# Fitting a nanobody to an ABC transporter ATP-binding protein

How can a binder cover exposed leucines while also satisfying the charged side chains and backbone groups around them? That is the problem posed by this site on the target, an ABC transporter ATP-binding protein. Burying nonpolar surface is generally favorable, but polar groups that lose their water need new partners.

Target sequence: MTNPPDRPAPAALCVRGLGIRYPRPGRPELRIVDDLDFEVVGGRMHCLAGRSGSGKTSILKAAAGLVRPNAGVVAWSGTAVTQLGDDAVTALRRRHVGYLDQGGVLLSGLTALENVLLPAVPDGETRARGRAARDLLRRLGVGERMRSRPEELSGGERQRVALARALLFDPPLLVVDEPTASLDRENADTVIALLRGLADAGTAVLVSAHDPNLIDAADSRTVMA

Starting nanobody sequence: QVQLQESGGGLVQPGGSLRLSCAASGDIDGIMSTGWYRQAPGHQRELVAVKHQSGYSNYTESVKGRFTISRDNARKMVYLQMNSLKPEDTAVYYCNAREFENSSGRIYVVLYWGQGTQVTVSS

The predicted pose of the binder on its target:
């Protein structure tokens, strides 16, 4: 009998033993999480459920390689990014992770199209990706706004531009912070359906939410205290 | 406007191998990801593997380590190498492509499908 050739393919995101703590001057440290484990595989949506201030954003940023946790391992498709230097993490994140922060933050000095193309700049791919970026903006309903600056966009339009940026390279992992906050029910349900469709189409989706409809749309959840 | 055509299915014994191919034509420049799904009789269609434009791949748990998805952009081909096949892998395998659709300000993910190719793993 030979060793099995069928080792599990690594999850798009694997989080093991995650610890996040923040020092506070003159006060006990703020403990966000200790020893947290979860994973997100392609085709699935995992939700960090909880109220504002429960630490969801901190966990999302650690999972996306934007901040370094105090303990534990974050791995992207088998690569332990918590063991890499910052430049290596940044290079891998460009193609592995799409990050959509709460509110769809864009660089104010750039147009919508330029914001979408930001992930392509370090590798000199802005010309090669121009048509893909324009197509994404059109398909996300903001094609007429591609030359607009962020201050000229509505909150919903900024969010769609930020989503296009997150999707430019079609990453295997999408990390999304409170995507339905401050949206009316109709717009929130549209975003929920979009995220569900991306997961159904094979993307691994990690989302934070307080919205019960988004929590219920996820395949699995971590409930924050 | 994307046309997908699968090939390479067939009958194989347990432990055997098959390689599925998917030829894509039409307006494929906007396609973000391509993948393989399967549907056994009486079951829902399920994700098997997806190859992202980023170069990364995602797999469903039941096929991890046994199946490998690959893409040849120059030939507009997507492949699924299936090793160590088991009877529970018996299904129609579909190639797909993903696109966004905007209808009245609502954005949907739409999947285009090929016609499917039968894979049968008999004991």
């Amino acid at each position: 009998m030979t060793n099995p050739p069928d080792r599990p393919a690594p999850a798009a995101l694997c989080v093991r033993g995650l610890g996040i703590r923040y020092p506070r001057p003159g006060r006990p440290e703020l403990r966000i999480v200790d020893d947290l484990d979860f994973e997100v595989v392609g085709g699935r949506m995992h939700c960090l459920a909880g109220r504002s201030g429960s630490g969801k954003t901190s966990i999302l940023k650690a999972a996306a390689g934007l901040v370094r946790p105090n303990a534990g391992v974050v791995a992207w498709s088998g690569t332990a990014v918590t063991q890499l230097g910052d430049d290596a993490v940044t290079a891998l994140r460009r193609r592995h992770v799409g990050y959509l922060d709460q509110g769809g933050v864009l660089l104010s000095g750039l147009t919508a199209l330029e914001n979408v193309l930001l992930p392509a700049v370090p590798d000199g791919e802005t010309r090669a990706r121009g048509r893909a970026a324009r197509d994404l903006l059109r398909r996300l309903g903001v094609g007429e706004r591609m030359r607009s600056r962020p201050e000229e966009l509505s909150g919903g339009e900024r969010q769609r531009v930020a989503l296009a940026r997150a999707l430019l390279f079609d990453p295997p992992l999408l990390v999304v912070d409170e995507p339905t906050a401050s949206l009316d029910r109709e717009n929130a349900d549209t975003v929920i359906a979009l995220l569900r469709g991306l997961a159904d189409a094979g993307t691994a989706v990690l989302v934070s939410a307080h919205d019960p409809n988004l929590i219920d749309a996820a395949d699995s959840r971590t409930v924050m205290a | 406007q994307v046309q997908l055509q699968e090939s390479g299915g067939g009958l194989v014994q347990p432990g055997g191998s098959l390689r599925l191919s998917c030829a894509a034509s039409g307006d494929i420049d906007g396609i973000m990801s391509t993948g393989w799904y399967r549907q056994a009789p009486g079951h829902q269609r399920e994700l098997v593997a997806v190859k992202h434009q980023s170069g990364y791949s995602n797999y469903t748990e039941s096929v991890k380590g046994r199946f490998t998805i690959s893409r040849d952009n120059a030939r507009k081909m997507v492949y699924l190498q299936m090793n160590s096949l088991k009877p529970e892998d018996t299904a129609v395998y579909y190639c797909n492509a993903r696109e966004f659709e905007n209808s009245s300000g609502r954005i949907y993910v739409v999947l285009y499908w090929g016609q499917g190719t039968q894979v049968t793993v008999s004991s």

Every structure and binding effect described here is computed, not measured. Each mutant is made from and compared with the current lead, the best design so far, which at first is the starting nanobody. All replacements are in the binder.

## Ser54→Thr and Gly105→Arg

If we make Ser54→Thr and Gly105→Arg, do we lose affinity? Yes, predicted affinity falls sharply.

In the current lead, Ser54 of CDR2 rests against target Arg95 and hydrogen-bonds to the backbone of target Phe169 and Asp170. Gly105 of CDR3 grazes target Arg160. The mutant cannot be placed reliably, so its contacts are unknown. Threonine's branch may crowd a close fit, or the new arginine may repel target Arg160.

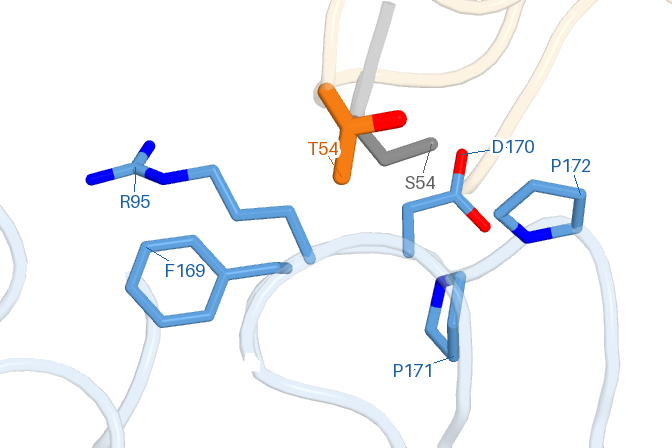
Ser54→Thr beside target Arg95, Phe169 and Asp170, with the old side chain gray, the new one orange and target residues blue. Throughout, dashed lines are the polar contacts of just the one model drawn; the text follows the consensus of the predictions, so the two can differ.

## Ile107→Pro and Tyr108→Ser

What do Ile107→Pro and Tyr108→Ser do to the binder's affinity? They raise it in the prediction, and this mutant becomes the current lead.

Ile107 of CDR3 lies against target Leu140 and Leu194. Proline keeps those contacts and adds target Arg160 and Thr190, and its ring may also steady the loop. Binder Tyr108 has no lasting contact, while serine there just brushes target Leu194. Elsewhere, binder Asn102 meets target Arg139, and binder Met32 leaves target Asp170. Either replacement could contribute to the gain.

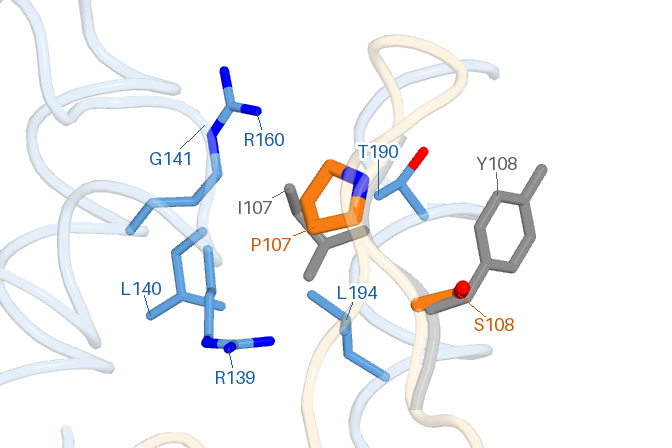
Ile107→Pro and Tyr108→Ser with target Leu140, Arg160, Thr190 and Leu194.

## Phe100→Met and Val109→Asn

Do Phe100→Met and Val109→Asn weaken the interaction? Yes, the modelled interaction weakens, and neither is kept.

Phe100 of CDR3 spreads over target Leu136, Leu140, Leu167, Leu194 and Leu198. Of these, methionine reaches only Leu140 and Leu194, though it still holds target Arg139. Asparagine gives up binder Val109's contact with target Leu198 and hydrogen-bonds to the backbone of target Leu194. Binder Arg98 and Leu111 also lose target Thr203 and Ala201, respectively. The new hydrogen bond apparently fails to offset these combined losses.

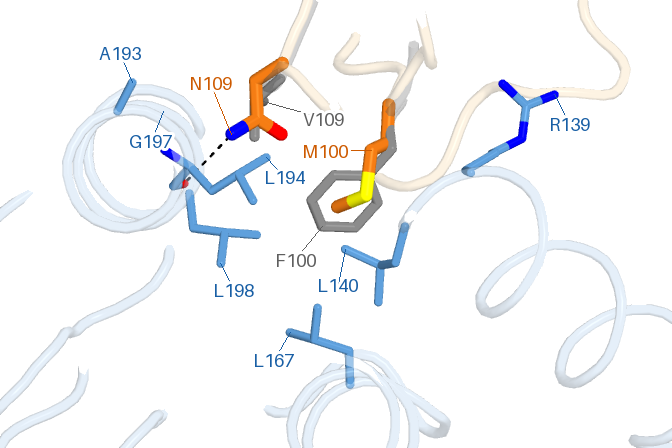
Phe100→Met and Val109→Asn with target Leu140, Leu167, Leu194 and Leu198.

## Glu101→Trp and Ser108→Lys

If we introduce Glu101→Trp and Ser108→Lys, do we lose affinity? Yes, computed affinity falls, so the current lead stands.

Before and after, binder position 101 only skims target Arg139, and position 108 only skims target Leu194, so the contacts do not explain the loss. Removing an acid and adding a base may be unfavorable near the target's arginines.

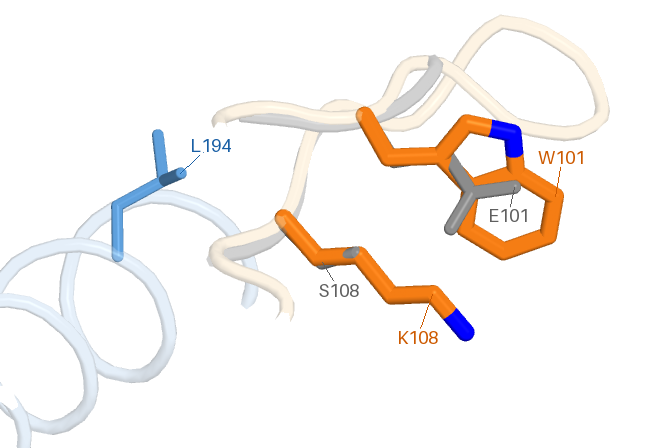
Glu101→Trp and Ser108→Lys with target Leu194.

## Pro107→Trp

What does Pro107→Trp do to affinity? It lowers predicted affinity greatly, and proline stays.

Binder Pro107 nestles among target Leu140, Arg160, Thr190 and Leu194, whereas the mutant has no dependable binding geometry. This replacement comes alone, so the loss belongs to it. The indole is probably too bulky for the space, and the loop may also miss proline's constraint.

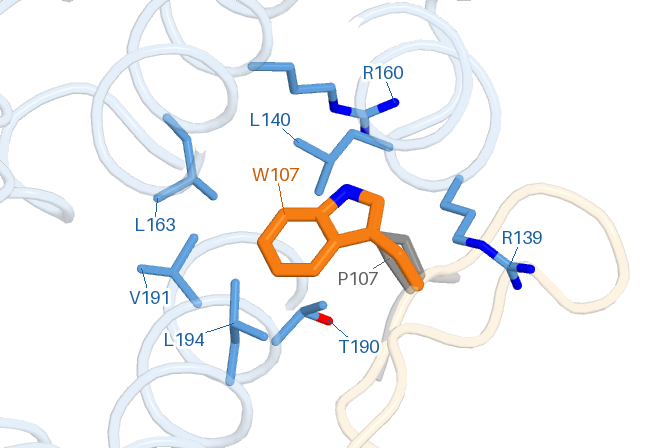
Pro107→Trp with target Leu140, Arg160, Thr190 and Leu194.

## Ser54→Asp and Pro107→Val

Do Ser54→Asp and Pro107→Val weaken the interaction? Yes, it is predicted to be far weaker, and both are dropped.

Binder Ser54 bonds to the target backbone at Phe169 and Asp170, while binder Pro107 sits by target Leu140 and Leu194. No trustworthy complex emerges for the mutant. Aspartate would bring negative charge near target Asp170, and valine lacks proline's ring, so either could be responsible.

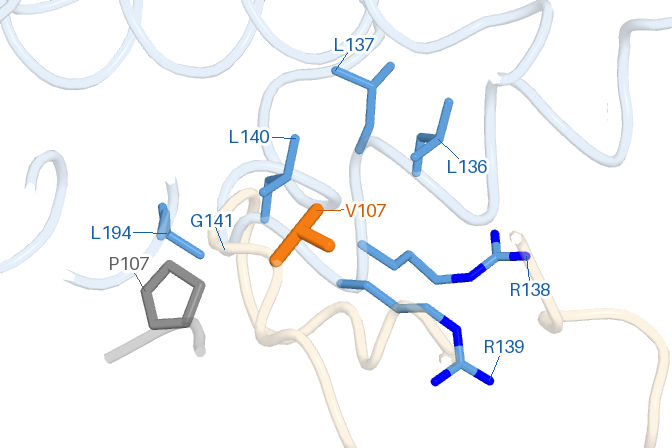
Pro107→Val, with the mutant laid onto the earlier design's pose, near target Arg139, Leu140 and Leu194.

## Met32→Thr and Gln53→Ser

If we make Met32→Thr and Gln53→Ser, do we lose affinity? No, we gain predicted affinity, and both enter the current lead.

In CDR1, Met32 touches target Leu136, whereas threonine touches target Asp170. In CDR2, serine keeps Gln53's backbone hydrogen bond to that aspartate but no longer presses against it. Small polar side chains may suit this charged spot better. The gain comes even though binder Asp29 loses its salt bridge to target Arg131 and binder Val109 parts from target Leu198.

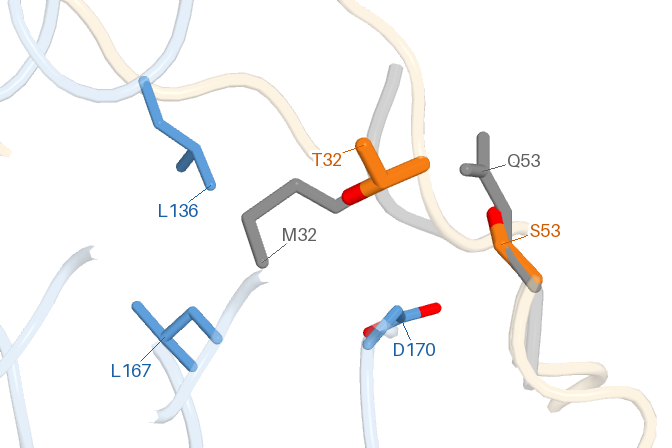
Met32→Thr and Gln53→Ser with target Leu136, Leu167 and Asp170.

## Val50→Pro and Tyr56→Phe

What do Val50→Pro and Tyr56→Phe do to affinity? They lower computed affinity steeply, leaving the current lead unchanged.

In CDR2, Val50 touches target Gly202, and Tyr56 lies against target Arg95, His96 and Pro172. The mutant's placement is too uncertain to show contacts. Proline lacks a backbone NH and could disrupt the nanobody's strand, a more drastic change than losing tyrosine's hydroxyl, though this pair cannot separate the effects.

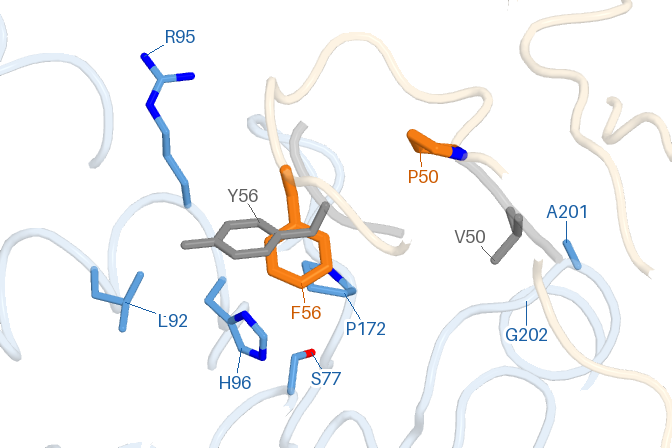
Val50→Pro and Tyr56→Phe with target Arg95, His96, Pro172 and Gly202.

## Tyr59→Met and Pro107→Leu

Do Tyr59→Met and Pro107→Leu weaken the interaction? Yes, the modelled interaction is much weaker, and the mutant is set aside.

Tyrosine and methionine at binder position 59 both make only glancing contact with target Ala9. Leucine at binder position 107 retains target Leu140, Arg160 and Leu194 but loses Thr190. That seems little for so large a drop, so altered loop shape or a structural role for Tyr59 may contribute.

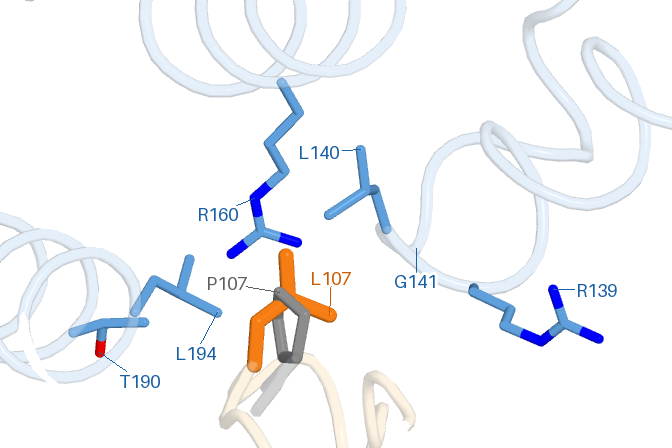
Pro107→Leu with target Leu140, Arg160, Thr190 and Leu194.

## Arg98→Leu and Leu111→Lys

If we make Arg98→Leu and Leu111→Lys, do we lose affinity? Yes, predicted affinity falls a long way, and neither is carried forward.

Arg98 of CDR3 forms a salt bridge with target Asp170 and lies along target Leu198 and Ala201. Leucine keeps only the Ala201 contact. Lysine at binder position 111 gains a salt bridge with target Asp200 but loses Ala201. The new ion pair seems a poor substitute for the old one and the lost packing.

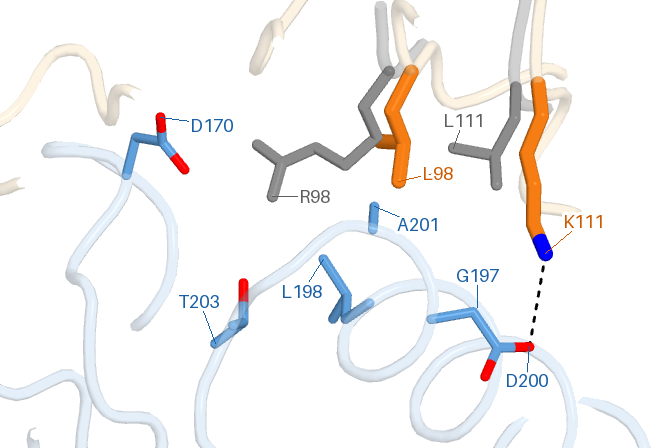
Arg98→Leu and Leu111→Lys with target Asp170, Leu198, Asp200 and Ala201.

## His52→Gln and Arg106→Leu

What do His52→Gln and Arg106→Leu do to affinity? They are expected to lower it severely, so the current lead remains.

His52 of CDR2 hydrogen-bonds to target Asp170 and contacts target Pro172 and Thr203. Arg106 of CDR3 makes a salt bridge with target Glu186 and a hydrogen bond with target Thr190. The mutant yields no reliable arrangement. Leucine cannot supply arginine's polar bonds, and flexible glutamine may pack less well than a ring.

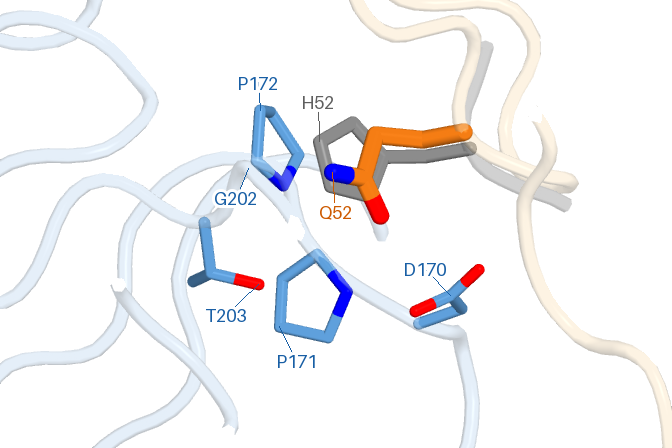
His52→Gln with target Asp170, Pro171, Pro172 and Thr203.

## Glu99→Asp

Does Glu99→Asp weaken the interaction? No, the predicted interaction tightens, and aspartate joins the current lead.

Both acids at this CDR3 position lie against target Arg139 and form a salt bridge with it, so the contacts alone do not explain the gain. Aspartate is shorter by a methylene and may give up less freedom in making the same pairing.

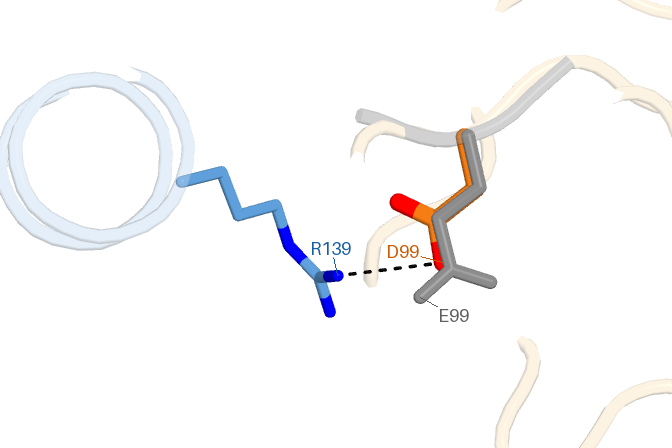
Glu99→Asp with target Arg139.

## His52→Phe and Tyr56→Phe

If we make His52→Phe and Tyr56→Phe, do we lose affinity? No, computed affinity rises, and this mutant takes over as the current lead.

Binder Phe52 loses histidine's hydrogen bond to target Asp170 but still covers target Asp170, Pro171, Pro172 and Thr203. Binder Phe56 keeps tyrosine's partners and adds target Leu92, while binder Phe100 loses target Leu136. Less polar rings may suit the surface around the target's prolines, although neither replacement is tested alone. The result also suggests that Val50→Pro caused the earlier loss when paired with Tyr56→Phe.

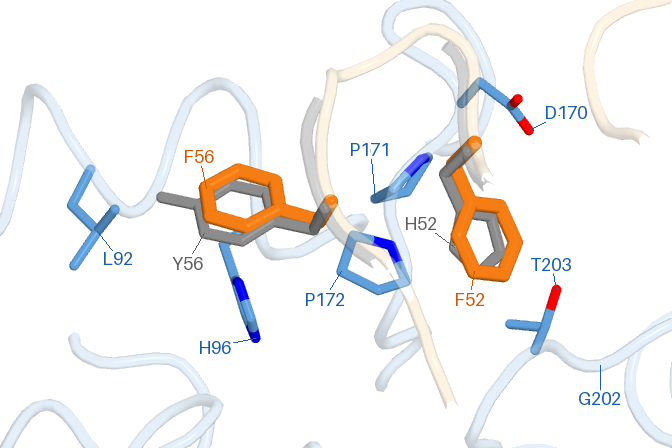
His52→Phe and Tyr56→Phe with target Leu92, His96, Asp170 and Pro172.

## Phe100→Leu

What does Phe100→Leu do to affinity? Nothing meaningful; predicted affinity holds steady, and the current lead keeps phenylalanine.

Leucine preserves the backbone hydrogen bond to target Arg139 and the packing against target Arg139 and Leu140. It no longer reaches target Leu194 or Leu198, and binder Lys64 leaves target Ala9. The ring's extra reach therefore appears dispensable here.

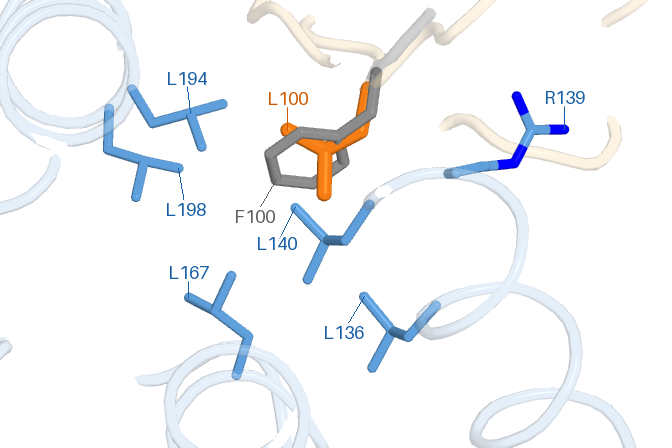
Phe100→Leu with target Arg139, Leu140, Leu194 and Leu198.

## Thr32→Val and Ser108→Glu

Do Thr32→Val and Ser108→Glu weaken the interaction? No, the modelled interaction is essentially unaffected, and neither is adopted.

Valine meets target Asp170 more faintly than threonine does, and glutamate, like serine, hardly reaches target Leu194. Binder Ile31 gains contact with target Ala132, Asp135 and Leu136, while binder Lys64 loses target Ala9. These shifts may roughly cancel.

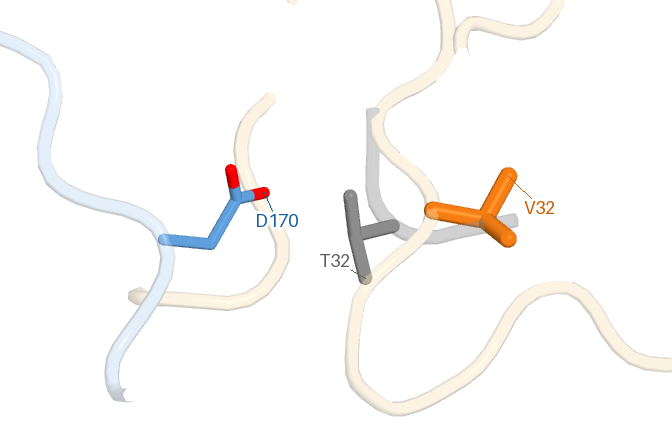
Thr32→Val with target Asp170.

## What this target asks of a binder

The best design overall carries Met32→Thr, His52→Phe, Gln53→Ser, Tyr56→Phe, Glu99→Asp, Ile107→Pro and Tyr108→Ser. It is predicted to bind far better than the starting nanobody, and its interface is modelled with confidence.

Final sequence: QVQLQESGGGLVQPGGSLRLSCAASGDIDGITSTGWYRQAPGHQRELVAVKFSSGFSNYTESVKGRFTISRDNARKMVYLQMNSLKPEDTAVYYCNARDFENSSGRPSVVLYWGQGTQVTVSS

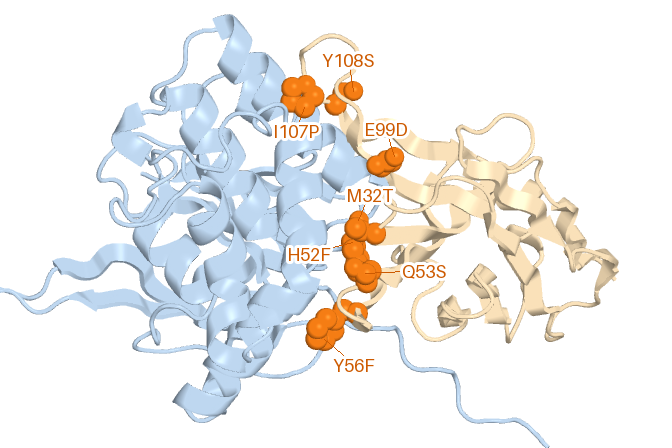
The whole final complex, with the target pale blue, the binder pale orange and side chains that differ from the start as orange spheres.

In CDR3, the predictions favor nonpolar cover for target Leu140, Leu194 and Leu198, supplied by proline at binder position 107, phenylalanine or leucine at 100, and valine at 109. They also favor complementary charges nearby, pairing binder Arg98, Asp99 and Arg106 with target Asp170, Arg139 and Glu186, respectively. Around target Phe169 to Pro172, they favor phenylalanines at binder positions 52 and 56, serines at 53 and 54, and a compact threonine or valine at 32.

The clearest thing to avoid is tryptophan at binder position 107. On the less certain evidence of paired replacements, the predictions also discourage valine or leucine there, proline at 50, threonine or aspartate at 54, asparagine at 109, and removal of the binder's salt-bridging arginines.